The target is a bacterial type II toxin-antitoxin system toxin of the PemK/MazF family.

Target sequence: MITFNKGDVILIPFPFTDLSATKQRPAVIISSDQFNNNHKDIIVMAITSQVPSQIPEDEYLLSSADMKTSGLPRKSVIKLGKVVTMNQSLIIKKLGKIPNNTVTSILNQFNVSIVRHQPVP

Starting nanobody, numbered sequentially rather than by an antibody scheme: QVQLVESGGGLVQAGDSLRLSCAASGRTSNTYIMAWFRQAPGKEREFVAAINWNYGLTYYADSVRGRFTISKDNAKNTVNLRMNSLKSEDTAIYYCAAAVPTGGDSGDYGGVKVYWGQGTQVTVSS

The predicted pose of the binder on its target:
Amino acid sequence: MITFNKGDVILIPFPFTDLSATKQRPAVIISSDQFNNNHKDIIVMAITSQVPSQIPEDEYLLSSADMKTSGLPRKSVIKLGKVVTMNQSLIIKKLGKIPNNTVTSILNQFNVSIVRHQPVP
Amino acid sequence: QVQLVESGGGLVQAGDSLRLSCAASGRTSNTYIMAWFRQAPGKEREFVAAINWNYGLTYYADSVRGRFTISKDNAKNTVNLRMNSLKSEDTAIYYCAAAVPTGGDSGDYGGVKVYWGQGTQVTVSS
Repeated sequence: MITFNKGDVILIPFPFTDLSATKQRPAVIISSDQFNNNHKDIIVMAITSQVPSQIPEDEYLLSSADMKTSGLPRKSVIKLGKVVTMNQSLIIKKLGKIPNNTVTSILNQFNVSIVRHQPVP
Repeated sequence: QVQLVESGGGLVQAGDSLRLSCAASGRTSNTYIMAWFRQAPGKEREFVAAINWNYGLTYYADSVRGRFTISKDNAKNTVNLRMNSLKSEDTAIYYCAAAVPTGGDSGDYGGVKVYWGQGTQVTVSS
């Protein structure tokens, strides 16, 4: 049985819908292994190589260490506000994985910056 | 550059089973999903089932879950749809589709091209 895990970097069709027109985009799986095993869907955050000069609070710049195992060809950010639910069968391929501690950091920043919006003191 | 030919449609009675096949030819080596859609008279085309070629993962519309089974034959580049416990509501033209990633270049991962067959009629009489 093939299993996709939290922290996996995958290539997905975008936008996901009726197969009418798509581009391929990388994404990171943020849903837990338990969720992924019990549902047809997974929850992902989009990744882009369009890295801004100033990283906004709703983006996370992947470090050199993160990039090493990710399978991404270029310096990239995770777009914390681009959260997508998608069927696992639509995964084009697995590119790699980011470290578990990085996934924890991403989810903490998502919670602080987007869900709760707690200003920095 | 992918051609798709559906077969196996026909007239059956409610409760019967039917098996559709879709043969893919041309530049098929990069196909990552094959799928079935259907269109009933006066309705929009709707998703039925899909199989991820690389991972073997399957996905079904709720209306067919538990009754229909999608499967693949890698050697023949075919996808099959076994339809059990057919209902009059399953009457439609069934279309095969193939999704093929296109090559990317610098700054882009490429796109996905979708190819469609001509369809095969399934009619379920009560």

Every structure and outcome here is a computed prediction, and no binding was measured.

Problem: The starting nanobody is the incumbent. How does a candidate with L57->G + T58->R, both in CDR2, compare?

Solution: It scores below the incumbent. Binder L57 packs against target F4, Q88 and S89, whereas glycine only grazes S89. Binder position 58 brushes S89 as either threonine or arginine, so the longer side chain adds no contact. Lost packing at 57 is the likely cost, though the changes are not tested separately.

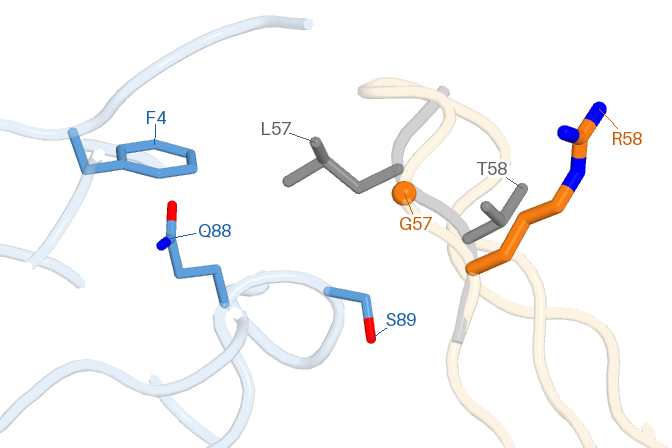
L57->G + T58->R near target F4, Q88 and S89, with old side chains gray, new ones orange and target residues blue. Each close-up shows one of several predicted models, with close polar atoms joined by dashes; the discussion ignores those that don't recur across predictions.

Problem: What follows from Y55->R in CDR2 + G110->A in CDR3?

Solution: The calculation strongly disfavors the pair. Binder Y55 lies against target I2, F4 and K93 and hydrogen-bonds to the K94 backbone, while binder G110 makes a backbone-to-backbone bond with target Q24. The candidate has no reliable pose, so its contacts cannot be read. Arginine would bring positive charge near two target lysines, and alanine might crowd a close backbone pairing. Either could be responsible.

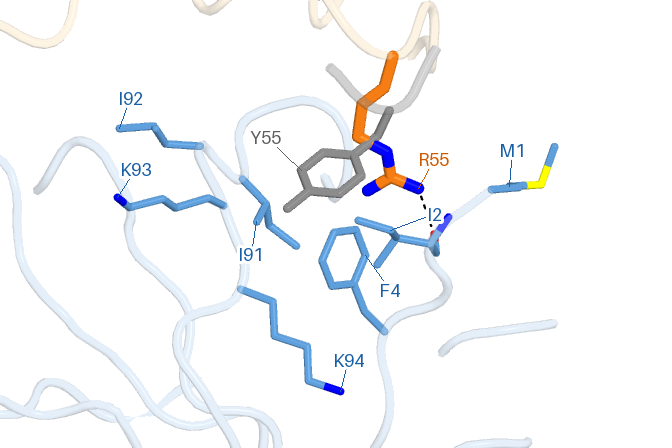
Y55->R beside target I2, F4, I91, I92, K93 and K94.

Problem: How does the single CDR2 change N52->I fare?

Solution: It scores far below the incumbent. Binder N52 rests on target S89 and hydrogen-bonds to the backbone of S89 and I91. With isoleucine, the complex is no longer predicted with confidence. The two residues are similar in size, but isoleucine has no polar side-chain atoms, which suggests that these hydrogen bonds help anchor the loop.

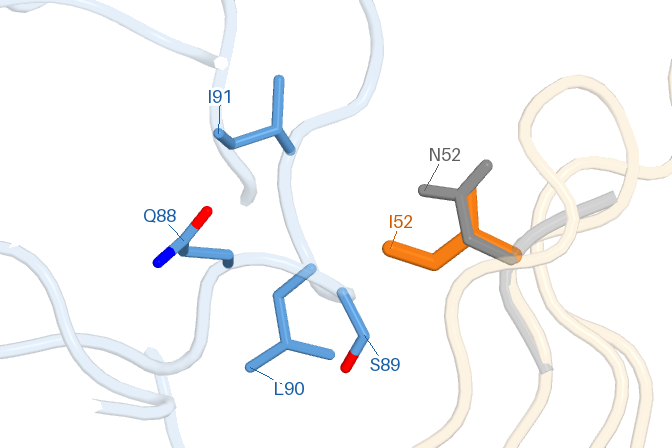
N52->I laid onto the incumbent's pose, with target Q88, S89, L90 and I91.

Problem: Where does L57->F in CDR2 + G107->D in CDR3 land?

Solution: This candidate is heavily disfavored. In the incumbent, binder L57 sits against target F4, Q88 and S89, and binder G107 makes only glancing contact with target R74. An aromatic ring near F4 and an acid near R74 both sound plausible, yet no dependable pose emerges. The ring may be too bulky, or CDR3 may need the flexibility of glycine.

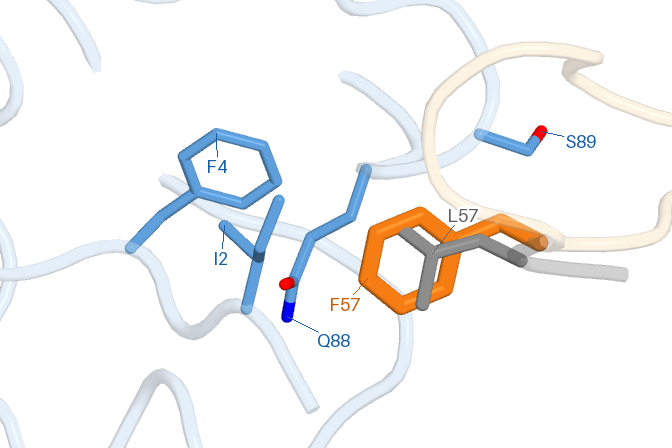
L57->F near target I2, F4, Q88 and S89.

Problem: What is the effect of Y32->A in CDR1 + Y59->L in CDR2?

Solution: The result scores below the incumbent. Binder Y32 covers the hydrophobic target stretch L90, I91 and I92, and binder Y59 leans on target N87. The candidate's placement is uncertain. Alanine could hardly cover what the Y32 ring does, and leucine offers no polar group to N87, but the blame cannot be divided.

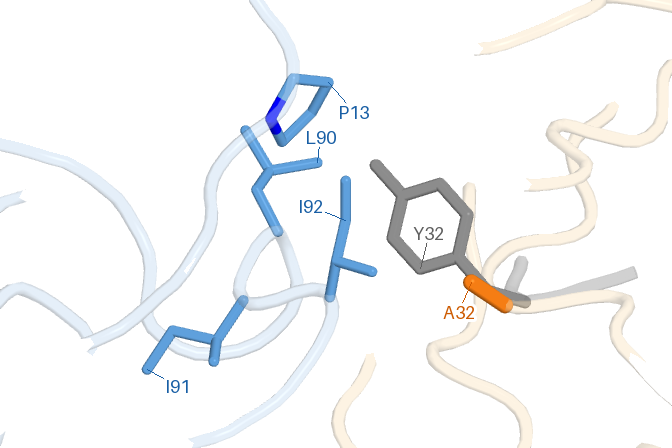
Y32->A with target P13, L90, I91 and I92.

Problem: How does the calculation treat Y59->Q in CDR2 + A99->H in CDR3?

Solution: It favors the candidate, which becomes the incumbent with both changes. Binder Q59 keeps the packing that tyrosine had on target N87 and adds a hydrogen bond to target S89, a good match for an amide on a polar patch. Binder A99 has no consistent contact, but H99 reaches target L19, and framework F47 now packs on that leucine too. The gain could come from either site or both.

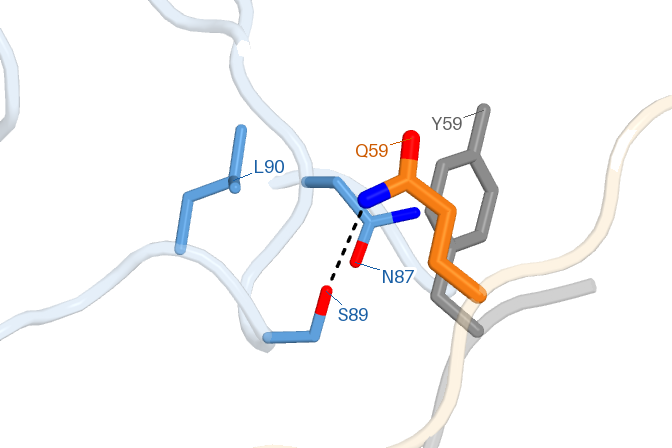
Y59->Q beside target N87, S89 and L90.

Problem: What does V112->I, alone in CDR3, do?

Solution: It scores above the incumbent and is carried forward. Binder V112 contributes a backbone-to-backbone hydrogen bond with target T22. Isoleucine preserves that bond and also packs against target P13, T22, K23 and Q24. One extra carbon apparently fills available space, while the retained beta branching suits an extended backbone. Here the credit belongs to a single change.

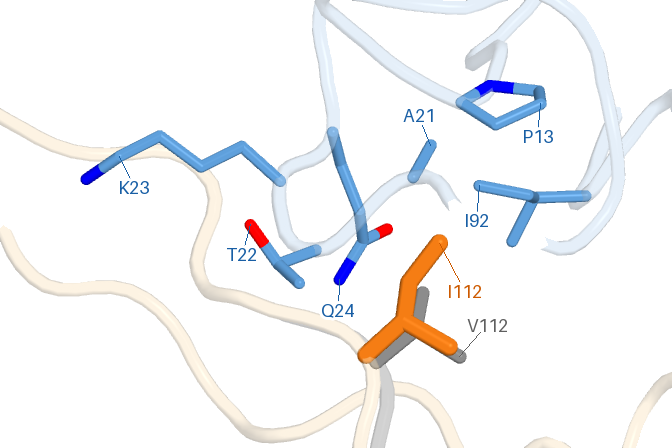
V112->I among target P13, A21, T22, K23, Q24 and I92.

Problem: How does L57->P in CDR2 + P101->A in CDR3 compare?

Solution: The pair is favored, and both changes enter the incumbent. Binder P57 packs on target Q88 and S89, as leucine does just before the change. Binder P101 packs on target I92, whereas alanine only skims I92 and Q24.

Other contacts shift as well. Binder Y55 gains target I91 as binder Y32 loses it, and binder I112 gains target A21 and I92. The changed residues add no packing themselves, so the benefit may come from moving a rigid proline between loops and letting its neighbors settle differently.

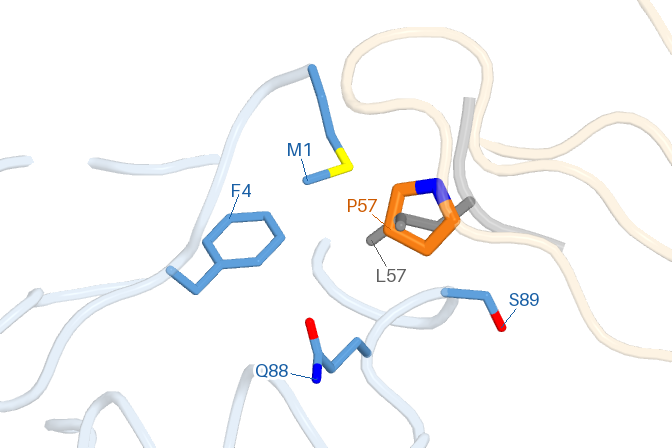
L57->P near target F4, Q88 and S89.

Problem: What happens with P57->A in CDR2 + G111->D in CDR3?

Solution: The candidate scores below the incumbent. At binder position 57, alanine keeps the contact with target S89 but loses Q88. Binder D111 retains glycine's backbone hydrogen bond to target Q24 and adds a salt bridge with target K23. That new charge pair is not enough. Reduced packing and rigidity at 57, or strain from replacing glycine, may outweigh it.

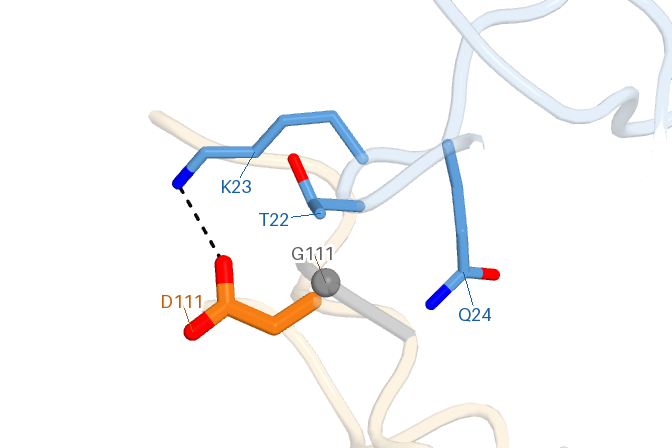
G111->D beside target T22, K23 and Q24.

Problem: How is Q59->Y in CDR2 + G111->L in CDR3 judged?

Solution: It is disfavored by a wide margin. Restoring tyrosine at binder 59 keeps the packing on target N87 but gives up the hydrogen bond to S89. Binder L111 holds the backbone bond to target Q24 without gaining any packing, and binder Y55 loses target I91. These modest losses do not fully explain so large a drop. A side chain at 111 may be awkward for the loop.

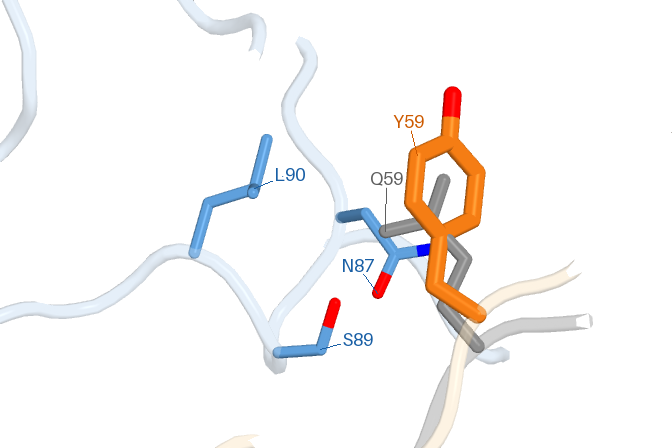
Q59->Y with target N87, S89 and L90.

Problem: What comes of A101->P + G110->D, both in CDR3?

Solution: The candidate falls far below the incumbent. Proline at binder 101 restores packing on target I92, and binder Y32 regains target I91. Binder D110 keeps the backbone pairing with target Q24, and binder D108 forms a salt bridge with target R74.

However, binder Y109 loses its backbone bond to Q24 and its packing on target P26 and P73. Dislodging this tyrosine probably costs more than the gains repay. Since Y109 makes those contacts in earlier designs containing P101, suspicion falls on D110, although it is not tested alone.

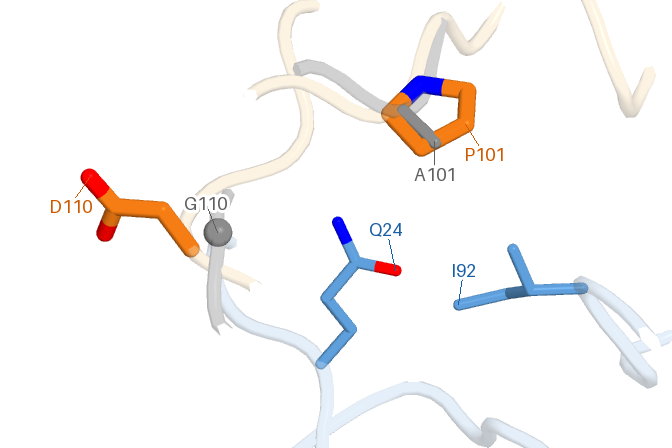
G110->D + A101->P near target Q24 and I92.

Problem: Where does N52->E in CDR2 + I112->T in CDR3 stand?

Solution: The calculation disfavors it sharply. In the incumbent, binder N52 bonds to the backbone of target S89 and I91, while binder I112 packs against target P13, A21, T22, K23 and I92. No trustworthy pose remains after the changes. Glutamate is longer than asparagine and cannot donate a side-chain hydrogen bond, and threonine is smaller and more polar than isoleucine. Both sites may suffer.

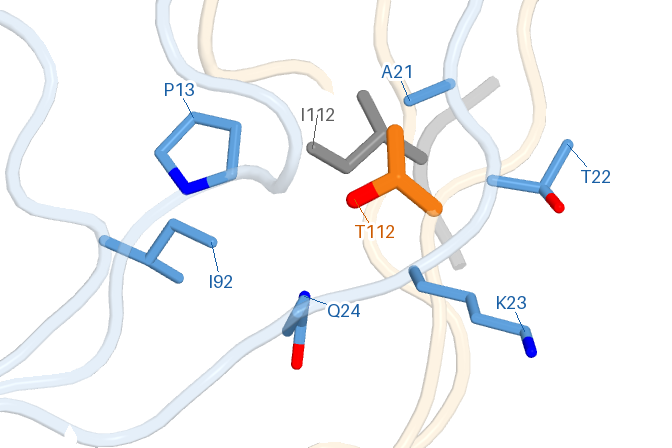
I112->T among target P13, A21, T22, K23, Q24 and I92.

Problem: How does Y32->K in CDR1 + N52->R in CDR2 turn out?

Solution: It scores far below the incumbent. The changes remove the binder Y32 ring from target I92 and the binder N52 amide from the backbone of target S89 and I91, and the predicted arrangement becomes unreliable. Lysine is a poor match for a hydrophobic surface. Arginine can donate hydrogen bonds but is probably too long here, consistent with position 52 needing a side chain that is both short and polar.

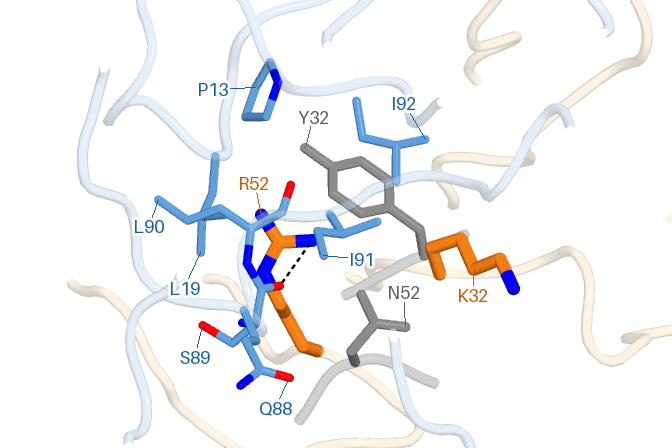
N52->R + Y32->K near target P13, L19, Q88, S89, L90, I91 and I92.

Problem: What results from N54->M in CDR2 + D108->E in CDR3?

Solution: The candidate scores about level with the incumbent, which stays in place. Binder N54 only brushes target I2 and I92, and binder D108 only brushes target R74. Neither replacement makes a lasting contact. Both positions appear peripheral, with little to lose and nothing gained from these longer side chains.

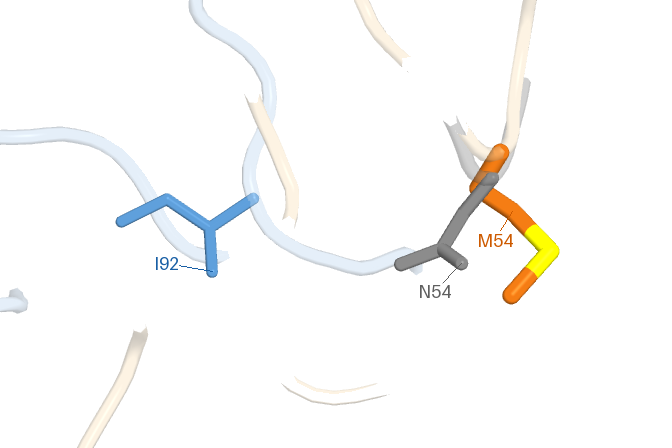
N54->M near target I92.

Problem: How does G111->N + I112->F, both in CDR3, compare?

Solution: It is strongly disfavored. Binder G111 and I112 make backbone hydrogen bonds to target Q24 and T22 respectively, with the isoleucine fitted against target P13, A21, T22, K23 and I92. The candidate cannot be placed with confidence. Phenylalanine may overfill that space, and asparagine may disturb a backbone shape that glycine allows.

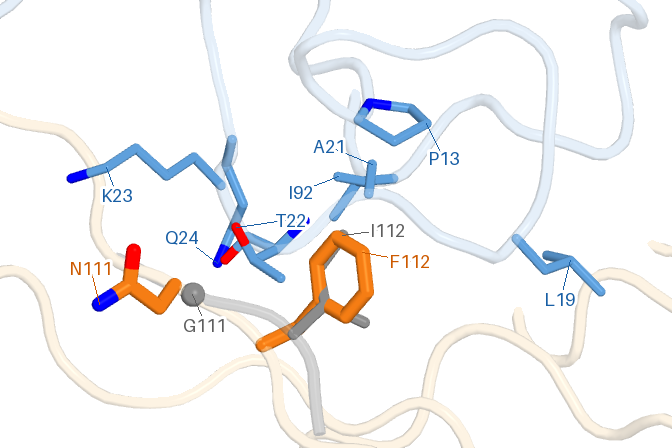
I112->F + G111->N with target P13, L19, A21, T22, K23, Q24 and I92.

The best design overall carries L57->P + Y59->Q + A99->H + P101->A + V112->I. It scores far above the starting nanobody, and its interface is predicted with confidence.

Final sequence: QVQLVESGGGLVQAGDSLRLSCAASGRTSNTYIMAWFRQAPGKEREFVAAINWNYGPTQYADSVRGRFTISKDNAKNTVNLRMNSLKSEDTAIYYCAAHVATGGDSGDYGGIKVYWGQGTQVTVSS

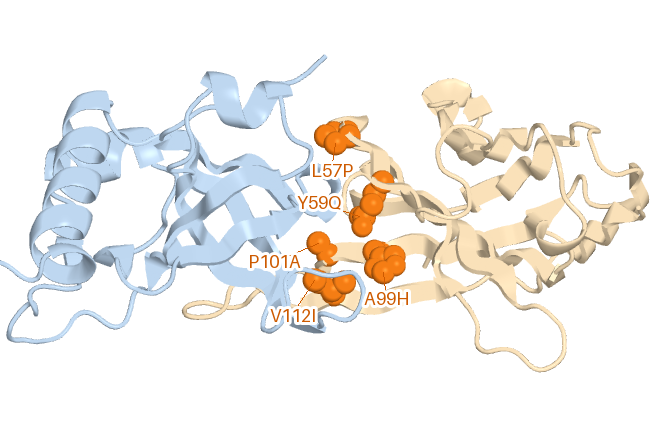
The whole final complex, with the target pale blue, the binder pale orange and side chains that differ from the start as orange spheres.

The predictions favor a binder whose CDR3 backbone pairs with target T22 and Q24, using binder T102 and residues 109 to 112. Binder Y109 lies across target L11, Q24, P26 and P73. Glycine is preferred at binder 110 and 111, although every replacement there comes with a second change. Position 112 does best with a medium-sized, branched hydrophobic side chain, and isoleucine over valine is the one gain traced to a single change.

Along target residues 87 to 94, the predictions favor short, polar N52 for backbone hydrogen bonds, Q59 for target N87 and S89, and compact P57 against target Q88 and S89. Aromatic binder Y32 covers target I92, and binder Y55 spans target I2, F4, I91, K93 and K94. Target L19 is enclosed by binder I33, F37, F47 and H99, whose aliphatic and ring side chains suit a leucine.

The calculation argues against hydrophobic or long charged residues at binder 52. With less certainty, since those changes are paired, it also argues against removing the rings at 32 and 55, placing glycine, alanine or phenylalanine at 57, or placing threonine or phenylalanine at 112. New salt bridges to target K23 or R74 appear only in disfavored candidates, so they are no reason to give up existing packing or backbone bonds.